Designing a minibinder against a bacterial PHP domain protein

The target is a bacterial protein containing a polymerase/histidinol phosphatase (PHP) N-terminal domain. Its site is made mostly of loops, including a stretch near the C-terminus.

Target sequence: MSVLDLHIHTTISGDSLITPEVLFREAKKAGLDGVCITEHGFEKSRIAADLSREYGFPFFAGMEASTELGDILVFGIDSYPRTISRARELKEFVEKGGGVLVAAHPFRSNFNRSSSTPAASDIALNHKYQLLRLVDAMEVINGWSSEAEVVHCQKVSEELSLNGTGGSDAHIPVQVGCCVTIFENVIRSEEDLVAELKRGRFRAEDRRLPEQKGSLNWFCQA

The starting binder is a helical protein of 86 residues: GWNNLSDALRLVLIHPFIVDLMKKVGIGIDEYRRRFAAAKTDEEKIDVLFDMYDELEEFFEENPDLDPDDYEFYKELREKVEELAQ

Predicted complex (target, then binder):
């Protein structure tokens, strides 16, 4: 069994407050068996191998790619052309390289409005389902997700028989390990991670405290 | 916790819902982040936030079919800007 946080940003890409040293300390504090660094460019996440050697702790390299259909987590490739921005093109490239794709927070835009129910636009829903047809798994528990969004994602995961991951999408230290993926097998390498994500022998778990499931203001709890 | 102005302002520039809004309206956030990182005073950092907010406000003025009140974190941003403008 391995408990991993699959979705983390660091100061390396400049949109997070989490340094690599802080990431290691928070990961250990959270009882994680490993972490995935998913910066907005794969070259920025390549530090994971160096960190693994330095700390004696599994850091895996991934990427959060932006596409016209939404954000996609990518694992298990060695390089990535920065010019790929189309979801289908990304899928083809990643599959040729033996990698895996996970739809990142696929319904977040539906729940970041004042309404507690998802928007019912036919075009927006069509794009979401197009995204979910391209990926190997979907993120059902994200560190920024409301309870309603989690319930909706889990329902869609079940309806589509598309396995659900958990990831913190951490941008501040306290978020590390707040949402996790629990694998039945031990994950020792990126090859293990890719294989088990494709096999679906995992479950998402929400470890957030009630105050962490709320609004922007939970950052100010000191 | 966020006990100082610099940390509170940085939170706005990294918050995924604000970032998603900026992407949706076609406003690049990277330039604001670079200006913020280069800023040496709280006044300079506040100016970065005001300029970002002004660009968002201009977008909504130019797009009256969009209701800014539908964007929960835009309302929170507006409240912060009004507080800092005192």
């Amino acid at each position: 069994m391995s408990v991993l946080d699959l979705h983390i940003h660091t100061t390396i890409s400049g949109d997070s407050l989490i340094t690599p040293e802080v990431l290691f300390r928070e990961a250990k504090k959270a009882g994680l068996d490993g972490v995935c660094i998913t910066e907005h460019g794969f070259e920025k996440s390549r530090i994971a191998a160096d960190l693994s050697r330095e700390y004696g702790f599994p850091f895996f390299a991934g990427m959060e790619a932006s596409t016209e259909l939404g954000d996609i987590l990518v694992f298990g490739i060695d390089s990535y052309p920065r010019t790929i921005s189309r979801a289908r093109e990304l899928k083809e490239f990643v599959e040729k390289g033996g990698g895996v794709l996970v739809a990142a927070h696929p319904f977040r835009s539906n729940f970041n409005r004042s309404s507690s129910t998802p928007a019912a636009s036919d075009i927006a829903l069509n794009h979401k389902y197009q995204l979910l047809r391209l990926v190997d798994a979907m993120e059902v528990i994200n560190g920024w997700s409301s309870e309603a969004e989690v319930v909706h994602c889990q329902k869609v995961s079940e309806e589509l028989s598309l396995n659900g991951t958990g990831g913190s999408d951490a941008h501040i230290p306290v978020q590390v390990g707040c949402c996790v993926t629990i694998f039945e097998n031990v994950i020792r390498s990126e090859e293990d991670l890719v294989a088990e994500l494709k096999r679906g022998r995992f479950r998402a778990e929400d470890r957030r405290l009630p105050e962490q499931k709320g609004s922007l203001n939970w950052f100010c709890q000191a | 916790g966020w006990n100082n102005l610099s940390d509170a302002l940085r939170l706005v520039l990294i918050h995924p819902f604000i970032v998603d809004l900026m992407k949706k309206v076609g406003i690049g956030i990277d330039e604001y982040r670079r200006r913020f990182a280069a800023a040496k005073t709280d006044e300079e950092k506040i100016d970065v936030l005001f300029d970002m907010y002004d660009e968002l406000e201009e977008f909504f003025e130019e797009n009256p079919d969009l209701d800014p009140d539908d964007y929960e974190f835009y309302k929170e941003l507006r409240e912060k800007v009004e507080e800092l403008a005192q």

All structures and binding outcomes here are computational estimates, and none has been measured. Each design is built on the incumbent, the best sequence so far, and compared with it. Replacements always refer to the binder. The first incumbent is the starting sequence, which cannot be placed on the target with confidence.

The D20Y variant shows reduced predicted binding. It exchanges an acid in helix 2 for an aromatic ring, but neither version docks reliably, so contacts cannot explain the loss. D20 stays.

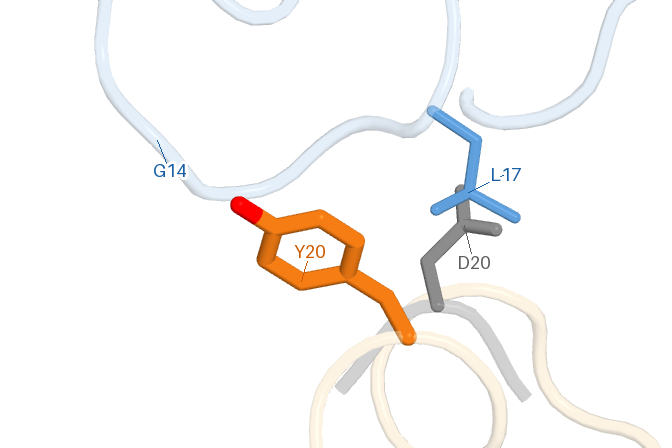
D20Y near target G14 and L17, with the old binder overlaid on the new pose, the old side chain gray, the new one orange and target residues blue. The close-ups each come from a single predicted structure, whose polar contacts are dashed; the text goes by what most predictions agree on, which may be fewer bonds.

Against the incumbent, H15N/D20S/F73Y ties on predicted affinity. It puts small polar residues in the loop after helix 1 and in helix 2, and adds a hydroxyl in helix 5. The pose remains uncertain, and none is kept.

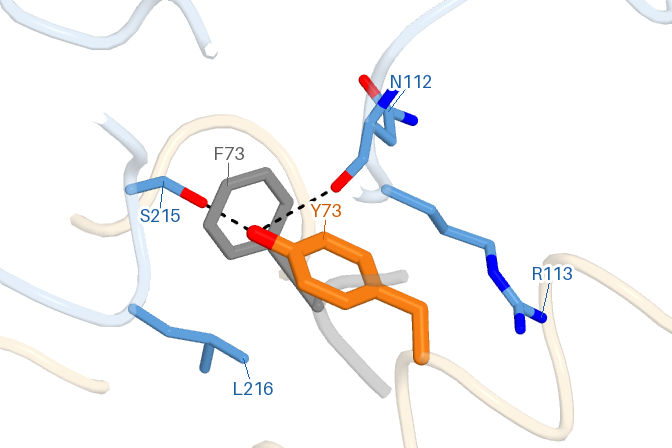
F73Y with target N112, R113, S215 and L216, the old binder overlaid on the new pose.

Relative to the incumbent, W2M/H15I is predicted to bind worse. Two loop rings give way to aliphatic side chains that cannot donate hydrogen bonds. With no dependable pose the cause is unknown, and both are dropped.

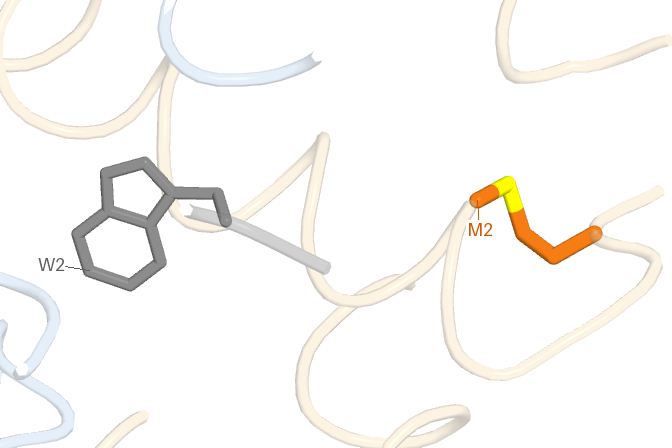
W2M, with the old binder overlaid on the new pose and no target residue close enough to draw.

As a result of R10S/D20I, predicted affinity is lost. Helices 1 and 2 each give up a charge, again without a credible complex to interpret. The starting sequence stands.

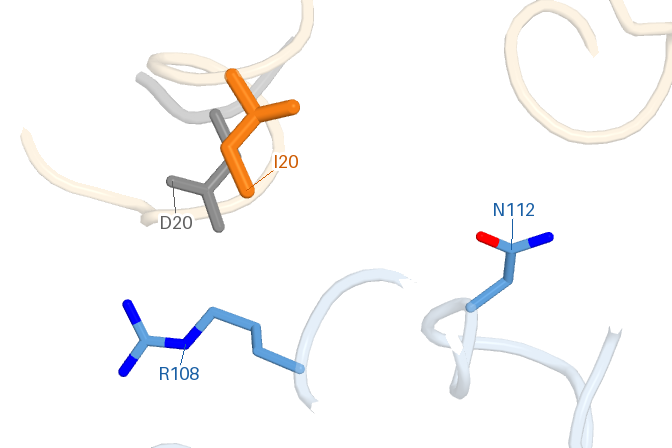
D20I with target R108 and N112.

Under L77M, predicted affinity goes up, and a well-defined pose appears. M77, in helix 5, lies against target L216 and F219. A flexible, nonpolar methionine plausibly suits this hydrophobic pair, though there are no reliable leucine contacts to compare. This design becomes the incumbent.

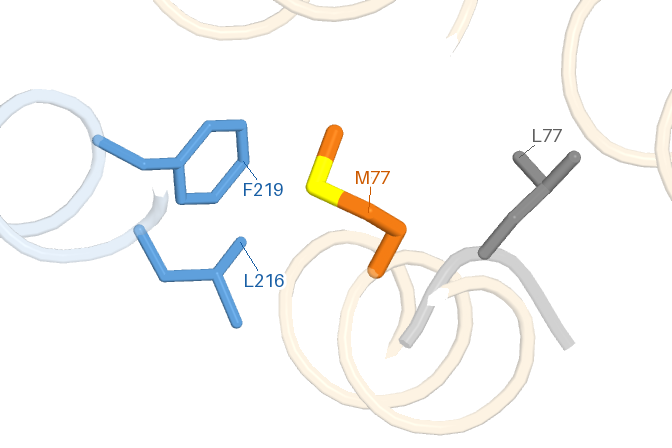
L77M with target L216 and F219.

The A8N/Y74S variant shows improved predicted binding. In helix 1, A8 only grazes target F219, whereas N8 contacts F219 and C220 and hydrogen-bonds to the C220 backbone, as an amide can and a methyl cannot. Position 74, in helix 5, stays clear of the target. Elsewhere, binder W2 trades target A222 for C220, binder L11 gains target W218, and binder I14 gains target L17. The hydrogen bond is a likely contributor, but the replacements are not separated, and both carry forward.

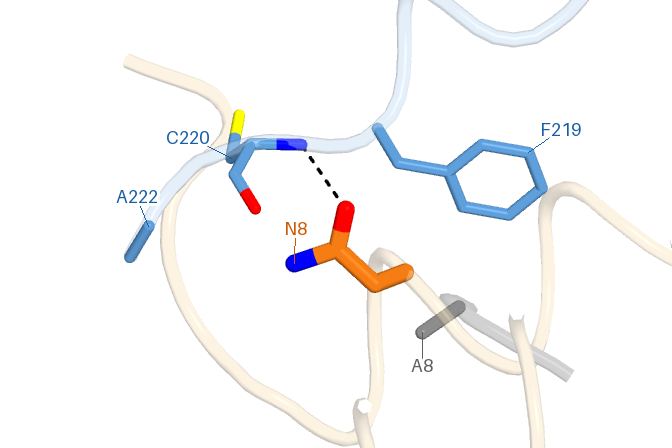
A8N with target F219, C220 and A222.

Against the incumbent, L11M/P16V loses heavily on predicted affinity, and the pose becomes unreliable. L11 in helix 1 had rested against target W218 and F219, and P16 at the start of helix 2 against target W144. Both replacements are still nonpolar, which suggests that shape or backbone rigidity matters at one position or both. Neither is kept.

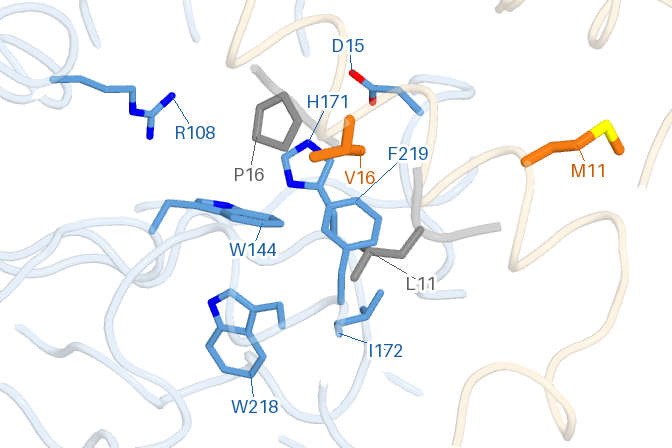
P16V and L11M with target R108, W144, W218 and F219.

Relative to the incumbent, P16V/F17H is expected to bind worse, and it docks differently. V16 retains target W144 and adds H171, while binder position 17, also in helix 2, moves from target R108 and S215 to L216 and F219. The pair seems to disturb how the helix sits, and it is discarded.

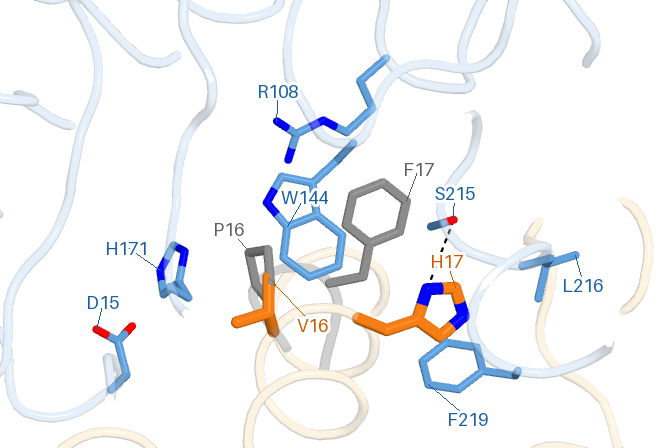
F17H and P16V with target R108, W144, H171, S215, L216 and F219.

As a result of W2F/H15L/E76A, much predicted affinity is lost, along with any trustworthy pose. In the incumbent, W2 touches target L17, I172, P173 and C220. H15 contacts target W144 and S215 and hydrogen-bonds to the S215 backbone, and E76 in helix 5 leans on target L216. Leucine cannot make that side-chain bond and the other two replacements offer less surface, so any of the three could be responsible. All are dropped.

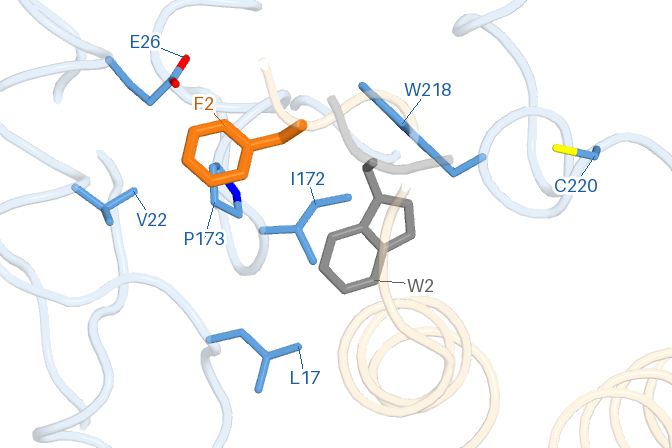
W2F with target L17, I172, P173, W218 and C220.

Under P16V/F17Y/K80F, predicted affinity goes down sharply, and docking is again uncertain. The replacements alter the helix 2 residues facing target W144, R108 and S215, as well as the helix 5 lysine lying along target F219. Valine at 16 recurs in losing designs, though never alone. The incumbent stays.

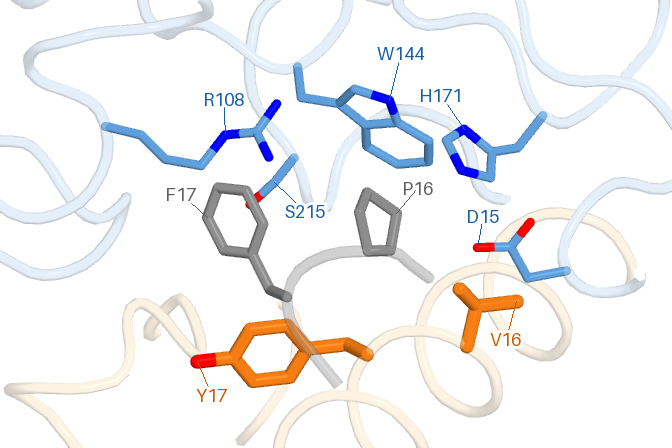
P16V and F17Y with target R108, W144 and S215, the variant overlaid on the earlier pose.

The R10G/P16T variant shows greatly reduced predicted binding and has no dependable pose. R10 had touched target L17, and P16 target W144. Glycine removes a side chain and tends to weaken a helix, while threonine, like valine, lacks the rigid proline ring that stacks well on tryptophan. Either may matter, and neither is kept.

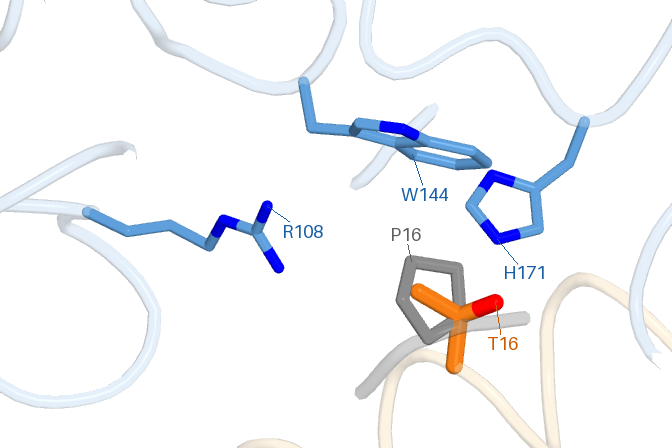
P16T with target R108, W144 and H171.

Against the incumbent, N3L/F17D/Y71I wins on predicted affinity. F17 had simply rested against target R108 and S215, whereas D17 forms a salt bridge with the arginine and a hydrogen bond with the serine, a natural match for this polar patch. In the N-terminal loop, N3 had brushed target C220 and Q221, and L3 now fits against I172 and C220. Binder W2 leaves target L17 and I172 for V174 and W218, hydrogen-bonding to the W218 backbone. Position 71, in helix 5, makes no lasting contact. The credit cannot be divided, and all three carry forward.

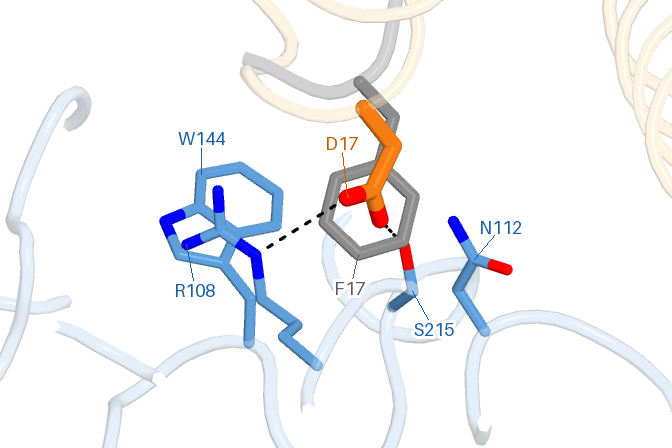
F17D with target R108, N112, W144 and S215.

Relative to the incumbent, M77L is predicted to bind about the same. Leucine reaches target L216 and F219 just as methionine does, so the earlier advantage of methionine apparently depends on the surrounding sequence. M77 is retained.

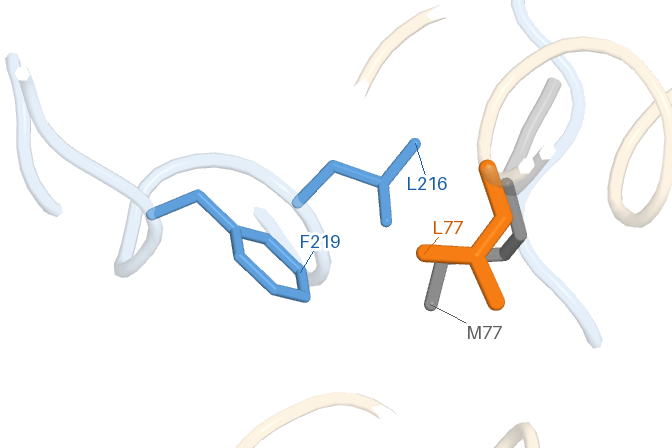
M77L with target L216 and F219.

As a result of R10E/I18L, predicted affinity is gained. Position 10 touches target L17 before and after its charge is reversed, and position 18, in helix 2, stays off the interface. The contacts do not explain the gain, which might involve overall charge or the binder's own packing. This design is the new incumbent.

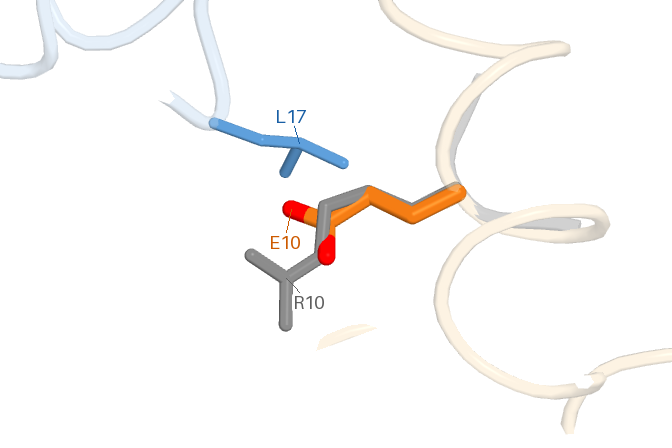
R10E with target L17.

Under P68G, predicted affinity holds steady. Neither residue at this helix 5 position engages the target, which may be why the added flexibility makes little difference. P68 stays.

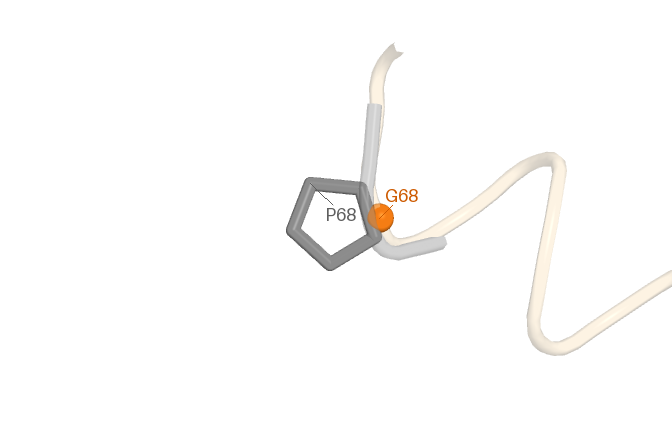
P68G, with no target residue close enough to draw.

The N8F/I14F/F73E variant shows greatly reduced predicted binding, in a shifted pose. F8 touches target W218 but gives up the hydrogen bond to C220. F14 keeps the contacts of I14 with target D15, S16, L17 and H171 and adds I172. E73 forms a salt bridge with target R113 and gains F111, but loses L216. Binder W2 lets go of target V174 and W218 and bonds through the backbone to E211, while binder E10 and L11 pick up target I172. Two bulky rings may push helix 1 out of place, and the new contacts do not appear to compensate. Nothing is kept.

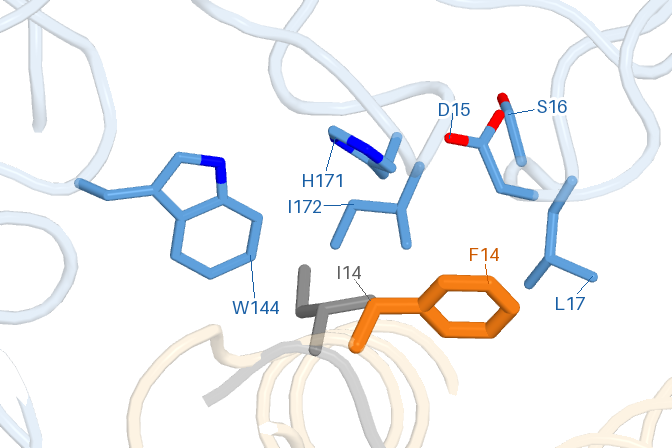
I14F with target D15, S16, L17, H171 and I172, the old binder overlaid on the new pose.

Against the incumbent, K80I/E83R ties on predicted affinity. In helix 5, I80 adds target L216 to the F219 contact that lysine already makes, while binder F73 loses target R113, so the changes may offset each other. Position 83 stays out of contact. The incumbent is unchanged.

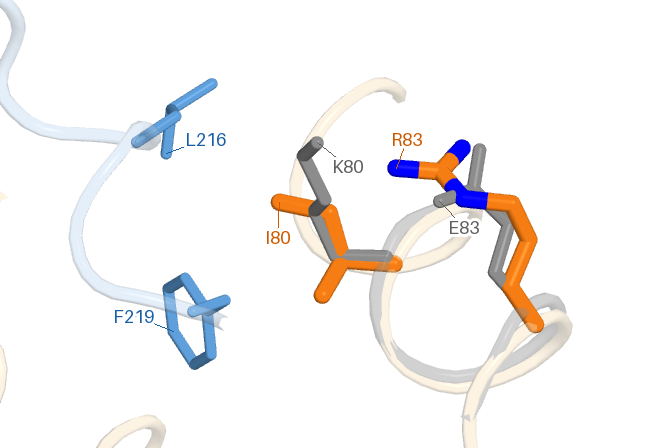
K80I and E83R with target L216 and F219.

Relative to the incumbent, D30S/E31D/Y53L is expected to bind about the same. These positions, in helices 3 and 4, have no lasting contact with the target in either form, consistent with the tie. They are not carried forward.

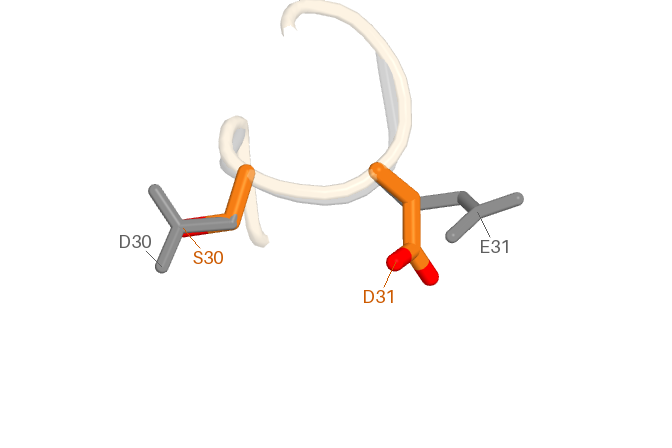
D30S and E31D, with no target residue close enough to draw.

The best design overall is N3L/A8N/R10E/F17D/I18L/Y71I/Y74S/L77M. It is predicted to bind far better than the start, with a confidently modelled interface.

Final sequence: GWLNLSDNLELVLIHPDLVDLMKKVGIGIDEYRRRFAAAKTDEEKIDVLFDMYDELEEFFEENPDLDPDDIEFSKEMREKVEELAQ

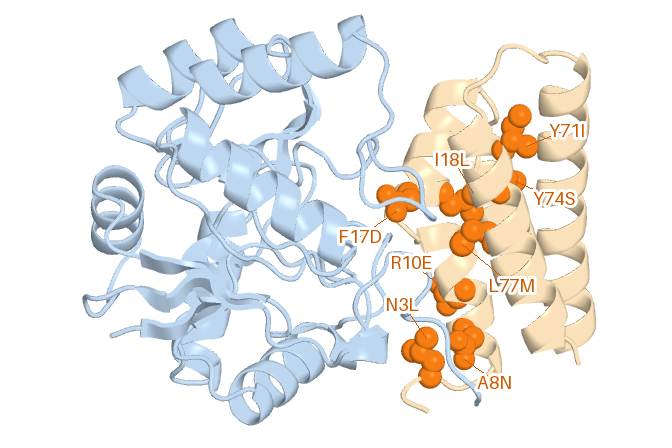
The final complex, with the target pale blue, the binder pale orange and side chains that differ from the start as orange spheres.

The predictions favor a binder that covers the target's hydrophobic C-terminal loop and hydrogen-bonds to its backbone. Binder W2, N8 and H15 bond to target W218, C220 and S215 respectively, so these positions suit side chains that can donate a hydrogen bond. Nonpolar L3, L11 and V12 cover target I172, W218, F219 and C220, and I14 sits against target D15, S16, L17 and H171. From helix 5, F73 and either methionine or leucine at 77 cover target L216, while position 80 appears to tolerate lysine or isoleucine beside target F219.

At the start of helix 2, the predictions favor proline at 16 against target W144, followed by acids: D17 and D20 both form salt bridges with target R108. They disfavor designs that replace P16, put large rings at 8 and 14, or give up W2 and H15, although each of these changes is seen only in combination. The replacements tried at 30, 31, 53, 68 and 83, away from the interface, bring no predicted benefit.